# A nanobody against a Pseudomonadota thioesterase

The starting design is a nanobody that sits against helices and an adjoining strand of a thioesterase superfamily protein from Pseudomonadota, using both its framework and its CDR loops. Structures and binding effects alike are computed estimates that experiments would have to confirm.

Target: MTKALTARRQDFRFLTQIQTRWSDNDMFGHINNVEYYRFFEMIVVEFLRGPCAMDLLNAQVVAFAAESLCRFRRPLSWPNPVSGGLKVESLGTSSVRYTIALFDDSSDEAAAEGHWVHVFVDRHNQRPTPIPALIRQVFQQHLG

Starting nanobody: EVQLVESGGGLVQAGGSLRLSCVASGITDGLDKMAWYRQPPGNERDWVATILGDRTNYADSVKGRFTVSRDNAKNTLYLQMNSLEPEDTATYYCWDVTRVIWGQGTLVTVSS

Structure prediction before any mutation:
């Protein structure tokens, strides 16, 4: 039986800060589980618009979310700083799976971790299309 | 044929500033979607900053210290680097997203 390893901050080349809000907390003072998926999407969007330089509003090739999963290891709370890490887990012709993790300032071990799957499609004909070459290069640099 | 040429690199002491330029030739529609990457000695290329139209985005390690801008009249992309640290030592490359081309790079060395 292989013991599951918690993702660590140093496992991720792409790290970004997540802006949280008072209203992200539930009545017990912990960030509501549904907000973790919002954080995952924010991290993916920052990766695409920054390193990948993808113009999300105007691109001919767009990325559709196909799947996401989050494992909750310990609670996060506003107003403690939250950061997110992203790496590419697997890369197909038209699809990508990202590994994503969330951290606070208390530990280099992830408070939550999981994945997000995108399928790239042509905006015009809405069919799956190969990942654009330049974006594929960025994905390959982040394989982990 | 489109070419990108970076310049402005050099040796600078920690805390100093440099302004990098990336001049594009052979373009007809401006420098709308551009990025800066850097390659530290012995390491892979890291993303630094992206400019997409009027929007900019920065790696956390340079946010607040570096500024990307462009002058489409001169077909030039700029990177203003302030409060430089030894960890900023790298060869800096500009990248034209639309045309999928890279420049040759300009070396920045930050000494302590």
């Amino acid at each position: 039986m292989t013991k599951a390893l918690t993702a660590r901050r140093q496992d991720f080349r792409f790290l970004t800060q997540i802006q949280t809000r008072w209203s992200d907390n539930d009545m017990f003072g912990h960030i509501n589980n549904v907000e973790y998926y919002r954080f995952f999407e924010m991290i993916v969007v920052e990766f695409l618009r920054g390193p990948c330089a993808m113009d999300l509003l105007n691109a001919q090739v767009v990325a559709f979310a196909a799947e996401s999963l989050c494992r909750f290891r310990r609670p996060l709370s506003w107003p403690n700083p939250v950061s997110g890490g992203l790496k590419v887990e697997s890369l197909g012709t038209s699809s990508v799976r990202y590994t994503i993790a969330l951290f606070d300032d208390s530990s280099d071990e992830a408070a939550a971790e999981g994945h997000w799957v995108h399928v790239f499609v042509d905006r015009h004909n809405q069919r799956p299309t190969p990942i654009p070459a330049l974006i594929r290069q960025v994905f390959q640099q982040h394989l982990g | 044929e489109v070419q990108l040429v970076e310049s402005g690199g050099g040796l600078v002491q920690a805390g100093g500033s440099l302004r990098l330029s990336c001049v594009a030739s052979g373009i007809t529609d401006g420098l709308d979607k551009m990025a800066w990457y850097r390659q530290p000695p012995g390491n892979e290329r890291d993303w630094v900053a992206t400019i997409l139209g009027d929007r900019t985005n920065y790696a956390d390690s340079v946010k607040g210290r570096f500024t990307v801008s462009r002058d489409n009249a001169k077909n030039t992309l700029y990177l203003q680097m302030n409060s430089l640290e030894p960890e900023d030592t790298a060869t800096y490359y500009c990248w034209d997203v639309t045309r999928v081309i890279w420049g040759q790079g300009t070396l920045v060395t930050v000494s302590s």

Numbering runs sequentially along each chain, without an antibody scheme. The binder's Trp47, Thr50, Leu52 and Asn57 gather around the target's Gly50, Pro51 and Ala53, while CDR3 reaches the target's Leu134. Binder Glu44 and Asp46 form salt bridges with target Arg13. Each step edits the template, meaning the best design so far.

## CDR2 at the target's Gly50

Is changing binder Thr50 to Met favourable or unfavourable for binding?

Prediction: Strongly unfavourable. Thr50 hydrogen bonds to the backbone of target Gly50 and packs against that residue and Ala53. With Met, no reliable binding pose emerges, perhaps because it is longer and lacks a hydroxyl.

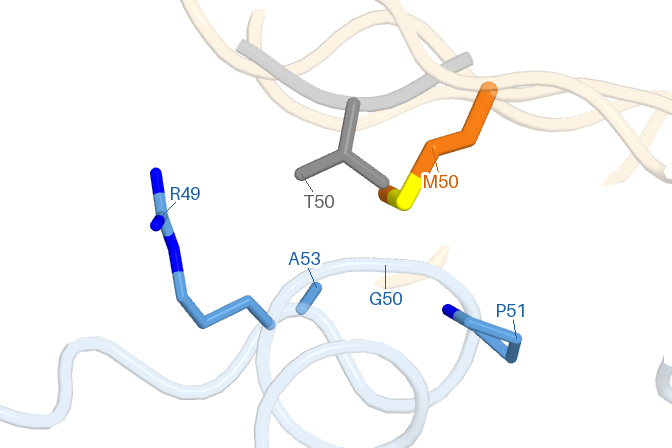
Thr50 to Met near target Gly50, Pro51 and Ala53, with the old side chain gray, the new one orange and target residues blue. These views use one predicted model apiece and draw its polar contacts as dashes; the text counts only contacts that most of the models share.

Does the binder's Thr50 to Ala variant retain less affinity than the template?

Prediction: Yes, far less. Ala cannot make the side-chain hydrogen bond to target Gly50, and the binder's placement becomes uncertain. Excess bulk is evidently not the only way to upset this position.

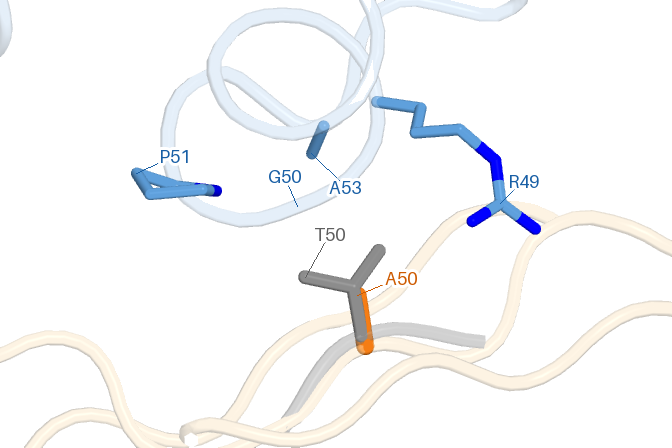
Thr50 to Ala, laid onto the template's pose, near target Gly50, Pro51 and Ala53.

Does binder Thr50 to Pro push affinity up or down?

Prediction: Sharply down, again without a dependable pose. Pro offers no hydroxyl to target Gly50 and may also distort the binder's backbone. Thr50 stays.

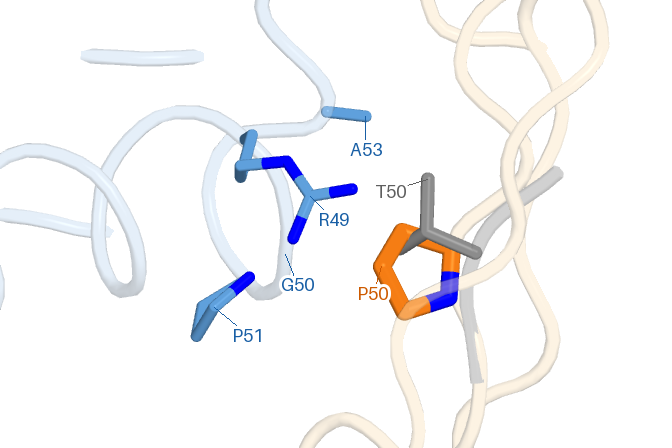
Thr50 to Pro, laid onto the template's pose, near target Gly50, Pro51 and Ala53.

## CDR3 and the Leu134 helix

Is binder Val100 to Pro favourable or unfavourable for binding?

Prediction: Neither; it looks neutral. Val100 rests against target Leu134, which Pro only grazes, while binder Trp95 gains packing with target Val138. The two changes may offset each other, and Val100 is kept.

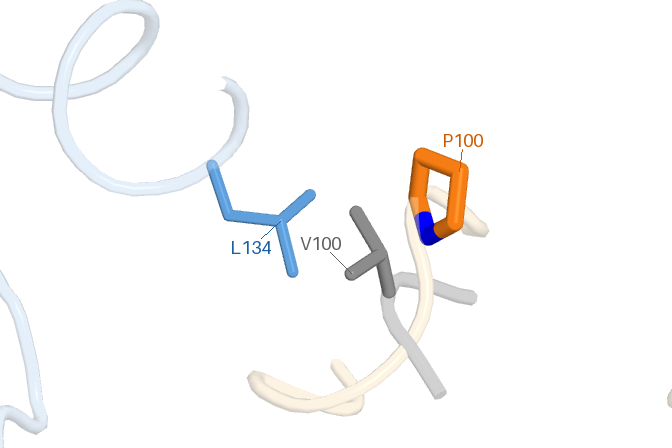
Val100 to Pro beside target Leu134.

Does the binder's Val97 to Leu variant hold less affinity than the template?

Prediction: No, it holds more. Val97 lies against target Ala53, whereas the longer Leu meets Leu134 and the binder shifts. Binder Tyr37 trades its hydrogen bond to the target's Pro51 backbone for one to His142 and packs on Gln141, and binder Arg55 meets target Asp55.

The shift costs binder Lys33 its salt bridge to target Asp55, and binder Trp47 its hydrogen bond to target Gly50. The gain may therefore come from the new seating as a whole. Leu97 joins the template.

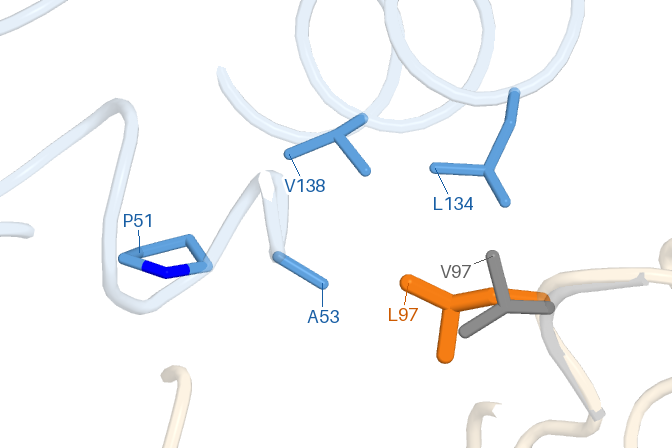
Val97 to Leu, with the old binder laid onto the new pose, near target Pro51, Ala53, Leu134 and Val138.

## CDR2 and CDR1 around the target's Ala53

Which way does binder Asn57 to Thr move affinity?

Prediction: Up. In the shifted pose, Asn57 simply packs against target Gly50. Thr keeps that contact, hydrogen bonds to the Gly50 backbone and reaches Ala53, while binder Thr50 gains a bond to the target's Pro51 backbone. Glycine leaves the backbone accessible, which probably suits a short side chain bearing a hydroxyl. Thr57 is carried forward.

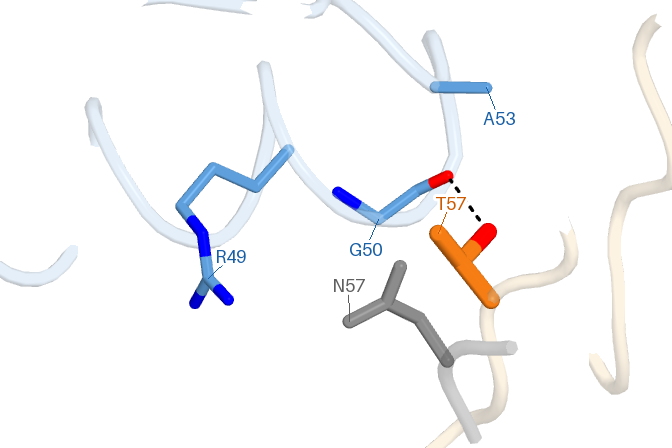
Asn57 to Thr near target Arg49, Gly50 and Ala53.

Does binder Thr57 to Glu favour binding or work against it?

Prediction: It is strongly unfavourable. Thr's hydrogen bond and packing at target Gly50 give way to an uncertain pose. Glu is longer, and its carboxylate cannot donate a hydrogen bond to a backbone carbonyl, so it likely fits poorly despite the target's nearby Arg49.

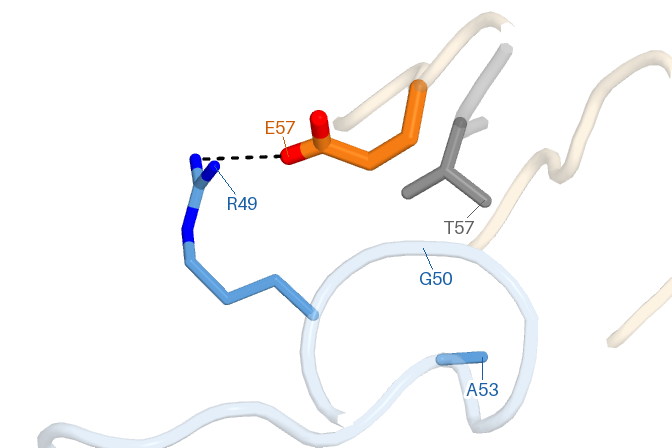
Thr57 to Glu near target Arg49, Gly50 and Ala53.

Does the binder's Lys33 to Phe variant, in CDR1, retain less affinity than the template?

Prediction: Yes, much less. Lys33 now lies against target Leu134, and Phe does too, so the contacts leave the drop unexplained.

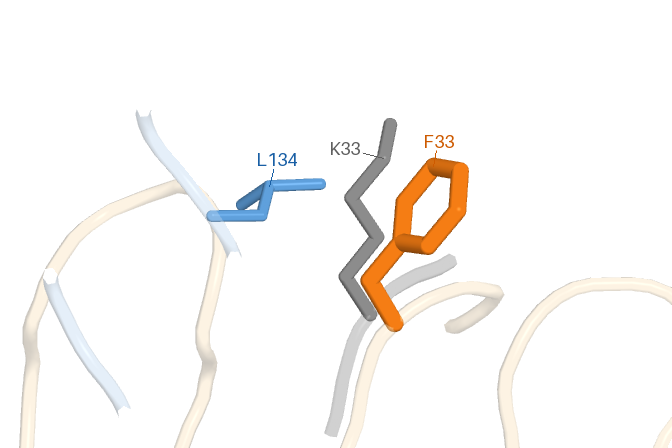
Lys33 to Phe beside target Leu134.

Would binder Leu52 to Thr send affinity up or down?

Prediction: Up. Leu52 packs against target Ala53, which the smaller Thr only brushes. Binder Thr50 moves its hydrogen bond from the target's Pro51 backbone back to Gly50, and binder Arg55 leaves target Asp55 to bond with the Arg49 backbone. Binder Thr57 loses its bond to Gly50. A smaller, polar residue may let CDR2 settle more comfortably. Thr52 enters the template.

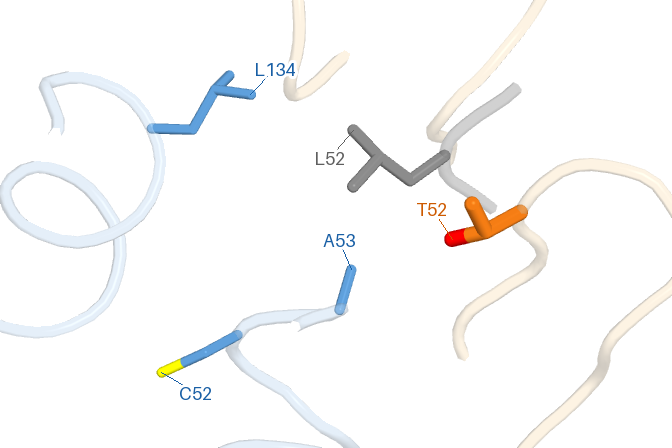
Leu52 to Thr near target Cys52, Ala53 and Leu134.

Is binder Lys33 to Tyr favourable or unfavourable?

Prediction: Neither, it seems. Lys33 by now only skims target Ala53 and Leu134, while Tyr packs against Leu134. The hydrogen bond to target Gly50 passes from binder Thr50 to Thr57. A ring can thus be tolerated, but the template has changed since Phe was tried, so Tyr's hydroxyl cannot be credited with the difference. Lys33 remains.

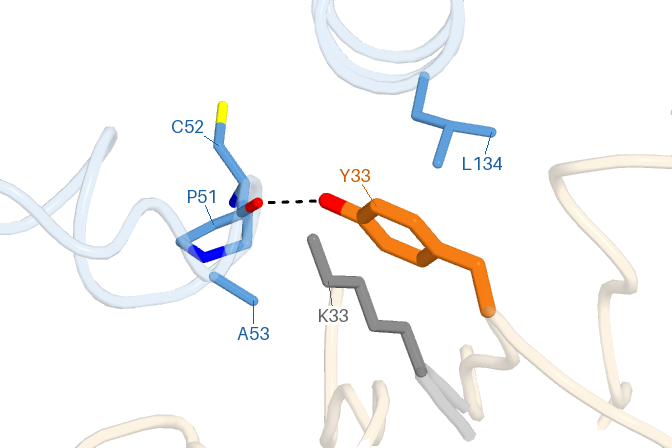
Lys33 to Tyr near target Pro51, Cys52, Ala53 and Leu134.

## The hydrophobic patch at Leu134 and Val138

Does the binder's Leu97 to Asp variant keep less affinity than the template?

Prediction: Yes, far less. Leu97 makes only light contact with target Pro51, Leu134 and Val138, yet Asp leaves the binder without a trustworthy pose. Placing a charge among these nonpolar residues probably strips it of water with no partner to compensate.

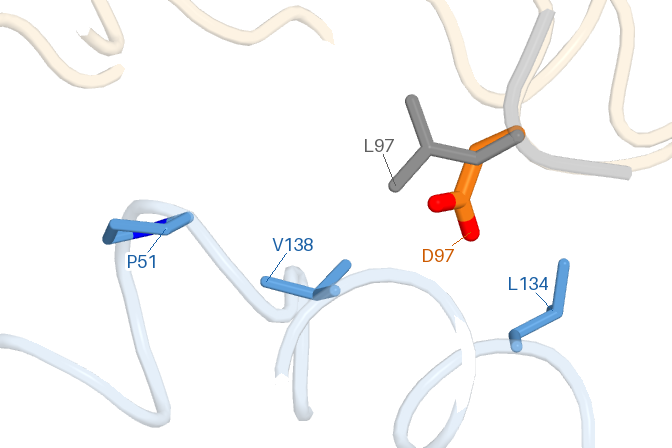
Leu97 to Asp, laid onto the template's pose, near target Pro51, Leu134 and Val138.

## CDR2 along the target's Arg49 to Ala53

Does binder Arg55 to Tyr raise or lower affinity?

Prediction: It lowers it greatly. Arg55 hydrogen bonds to the backbone of target Arg49, although this brings two positive charges close. Tyr removes that repulsion but finds no lasting contact, suggesting that the bond is worth the cost.

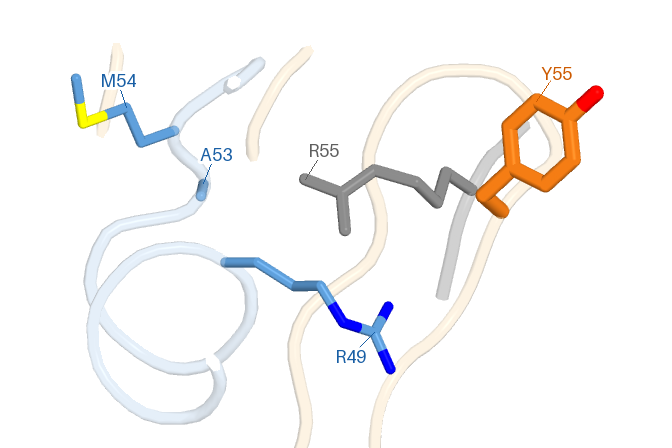
Arg55 to Tyr near target Arg49, Ala53 and Met54.

Is binder Thr50 to Ser favourable or unfavourable for binding?

Prediction: Unfavourable. Both residues hydrogen bond to the target's Gly50 backbone, so the contacts do not explain the loss. Thr's methyl group may help fill space or orient the hydroxyl. The milder penalty than with Met, Ala or Pro, tried on an earlier template, is consistent with the hydroxyl mattering too.

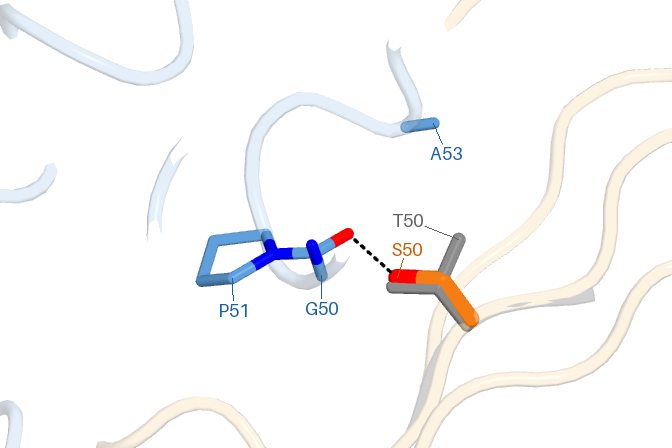
Thr50 to Ser near target Gly50, Pro51 and Ala53.

Does the binder's Arg55 to Leu variant retain less affinity than the template?

Prediction: Yes, it retains less. Leu cannot reproduce Arg's hydrogen bond to the target's Arg49 backbone and makes no consistent contact. The loss is smaller than with Tyr, but both point to the value of a long hydrogen-bond donor.

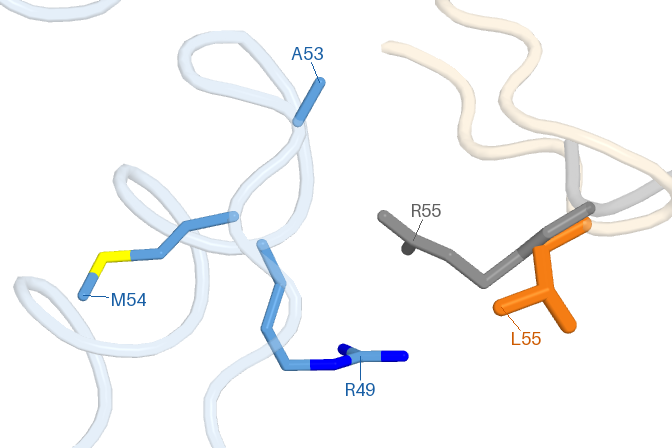
Arg55 to Leu near target Arg49, Ala53 and Met54.

Does binder Thr52 to Ile push affinity up or down?

Prediction: Steeply down. Ile packs against target Ala53, where Thr makes only glancing contact, but binder Arg55 loses its bond to the target's Arg49 backbone. That bond is also absent with Leu52, so a larger hydrophobic residue here may hold CDR2 out of position.

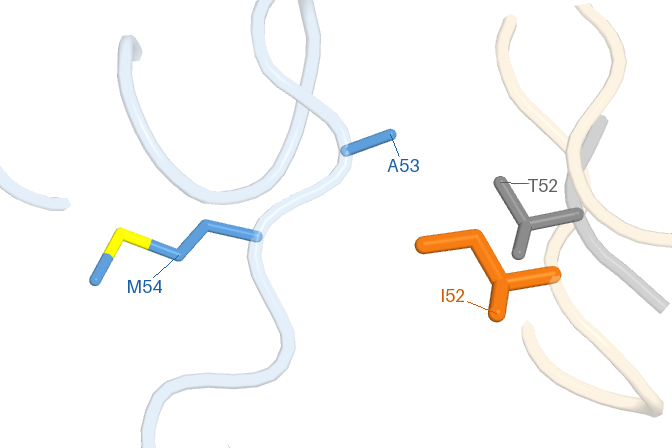
Thr52 to Ile near target Ala53 and Met54.

## What this target wants

The best design overall combines Val97 to Leu, Asn57 to Thr and Leu52 to Thr. It is predicted to bind far better than the start, with a confidently modelled interface.

Final nanobody: EVQLVESGGGLVQAGGSLRLSCVASGITDGLDKMAWYRQPPGNERDWVATITGDRTTYADSVKGRFTVSRDNAKNTLYLQMNSLEPEDTATYYCWDLTRVIWGQGTLVTVSS

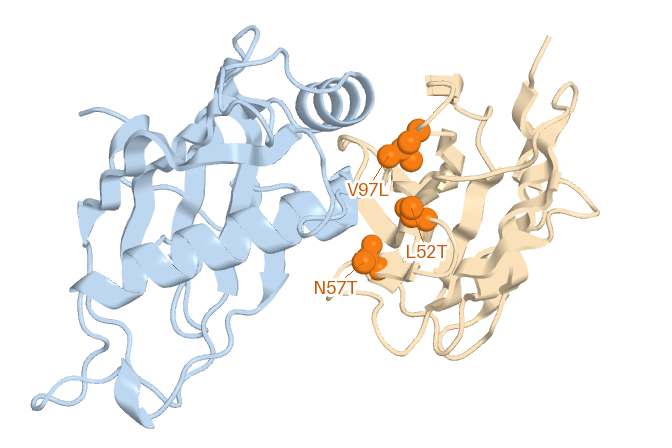
The final complex, with the target pale blue, the binder pale orange and side chains that differ from the start as orange spheres.

The predictions favour compact, polar CDR2 residues against the target's exposed backbone. Binder Thr50 hydrogen bonds to target Gly50, Thr57 packs beside it, and the modest size of Thr52 seems to let Arg55 reach the target's Arg49 backbone. In CDR3, they favour hydrophobic Leu97 facing target Pro51, Leu134 and Val138.

Other support comes from residues that are never edited, so their individual importance is untested. Binder Trp47 covers target Phe14, Gly50 and Pro51. Binder Tyr37, Trp95 and Trp102 pack against target Gln141, with Tyr37 also bonding to His142. Binder Asp46 pairs with target Arg13, and Asp60 bonds to target Thr16 and Gln17.

On the binder, the predictions argue against replacing Thr50 or Arg55, against acidic residues at 57 or 97, against larger hydrophobic residues at 52, and against Phe at 33. Extra packing alone, as with Tyr33 or Ile52, brings no predicted gain.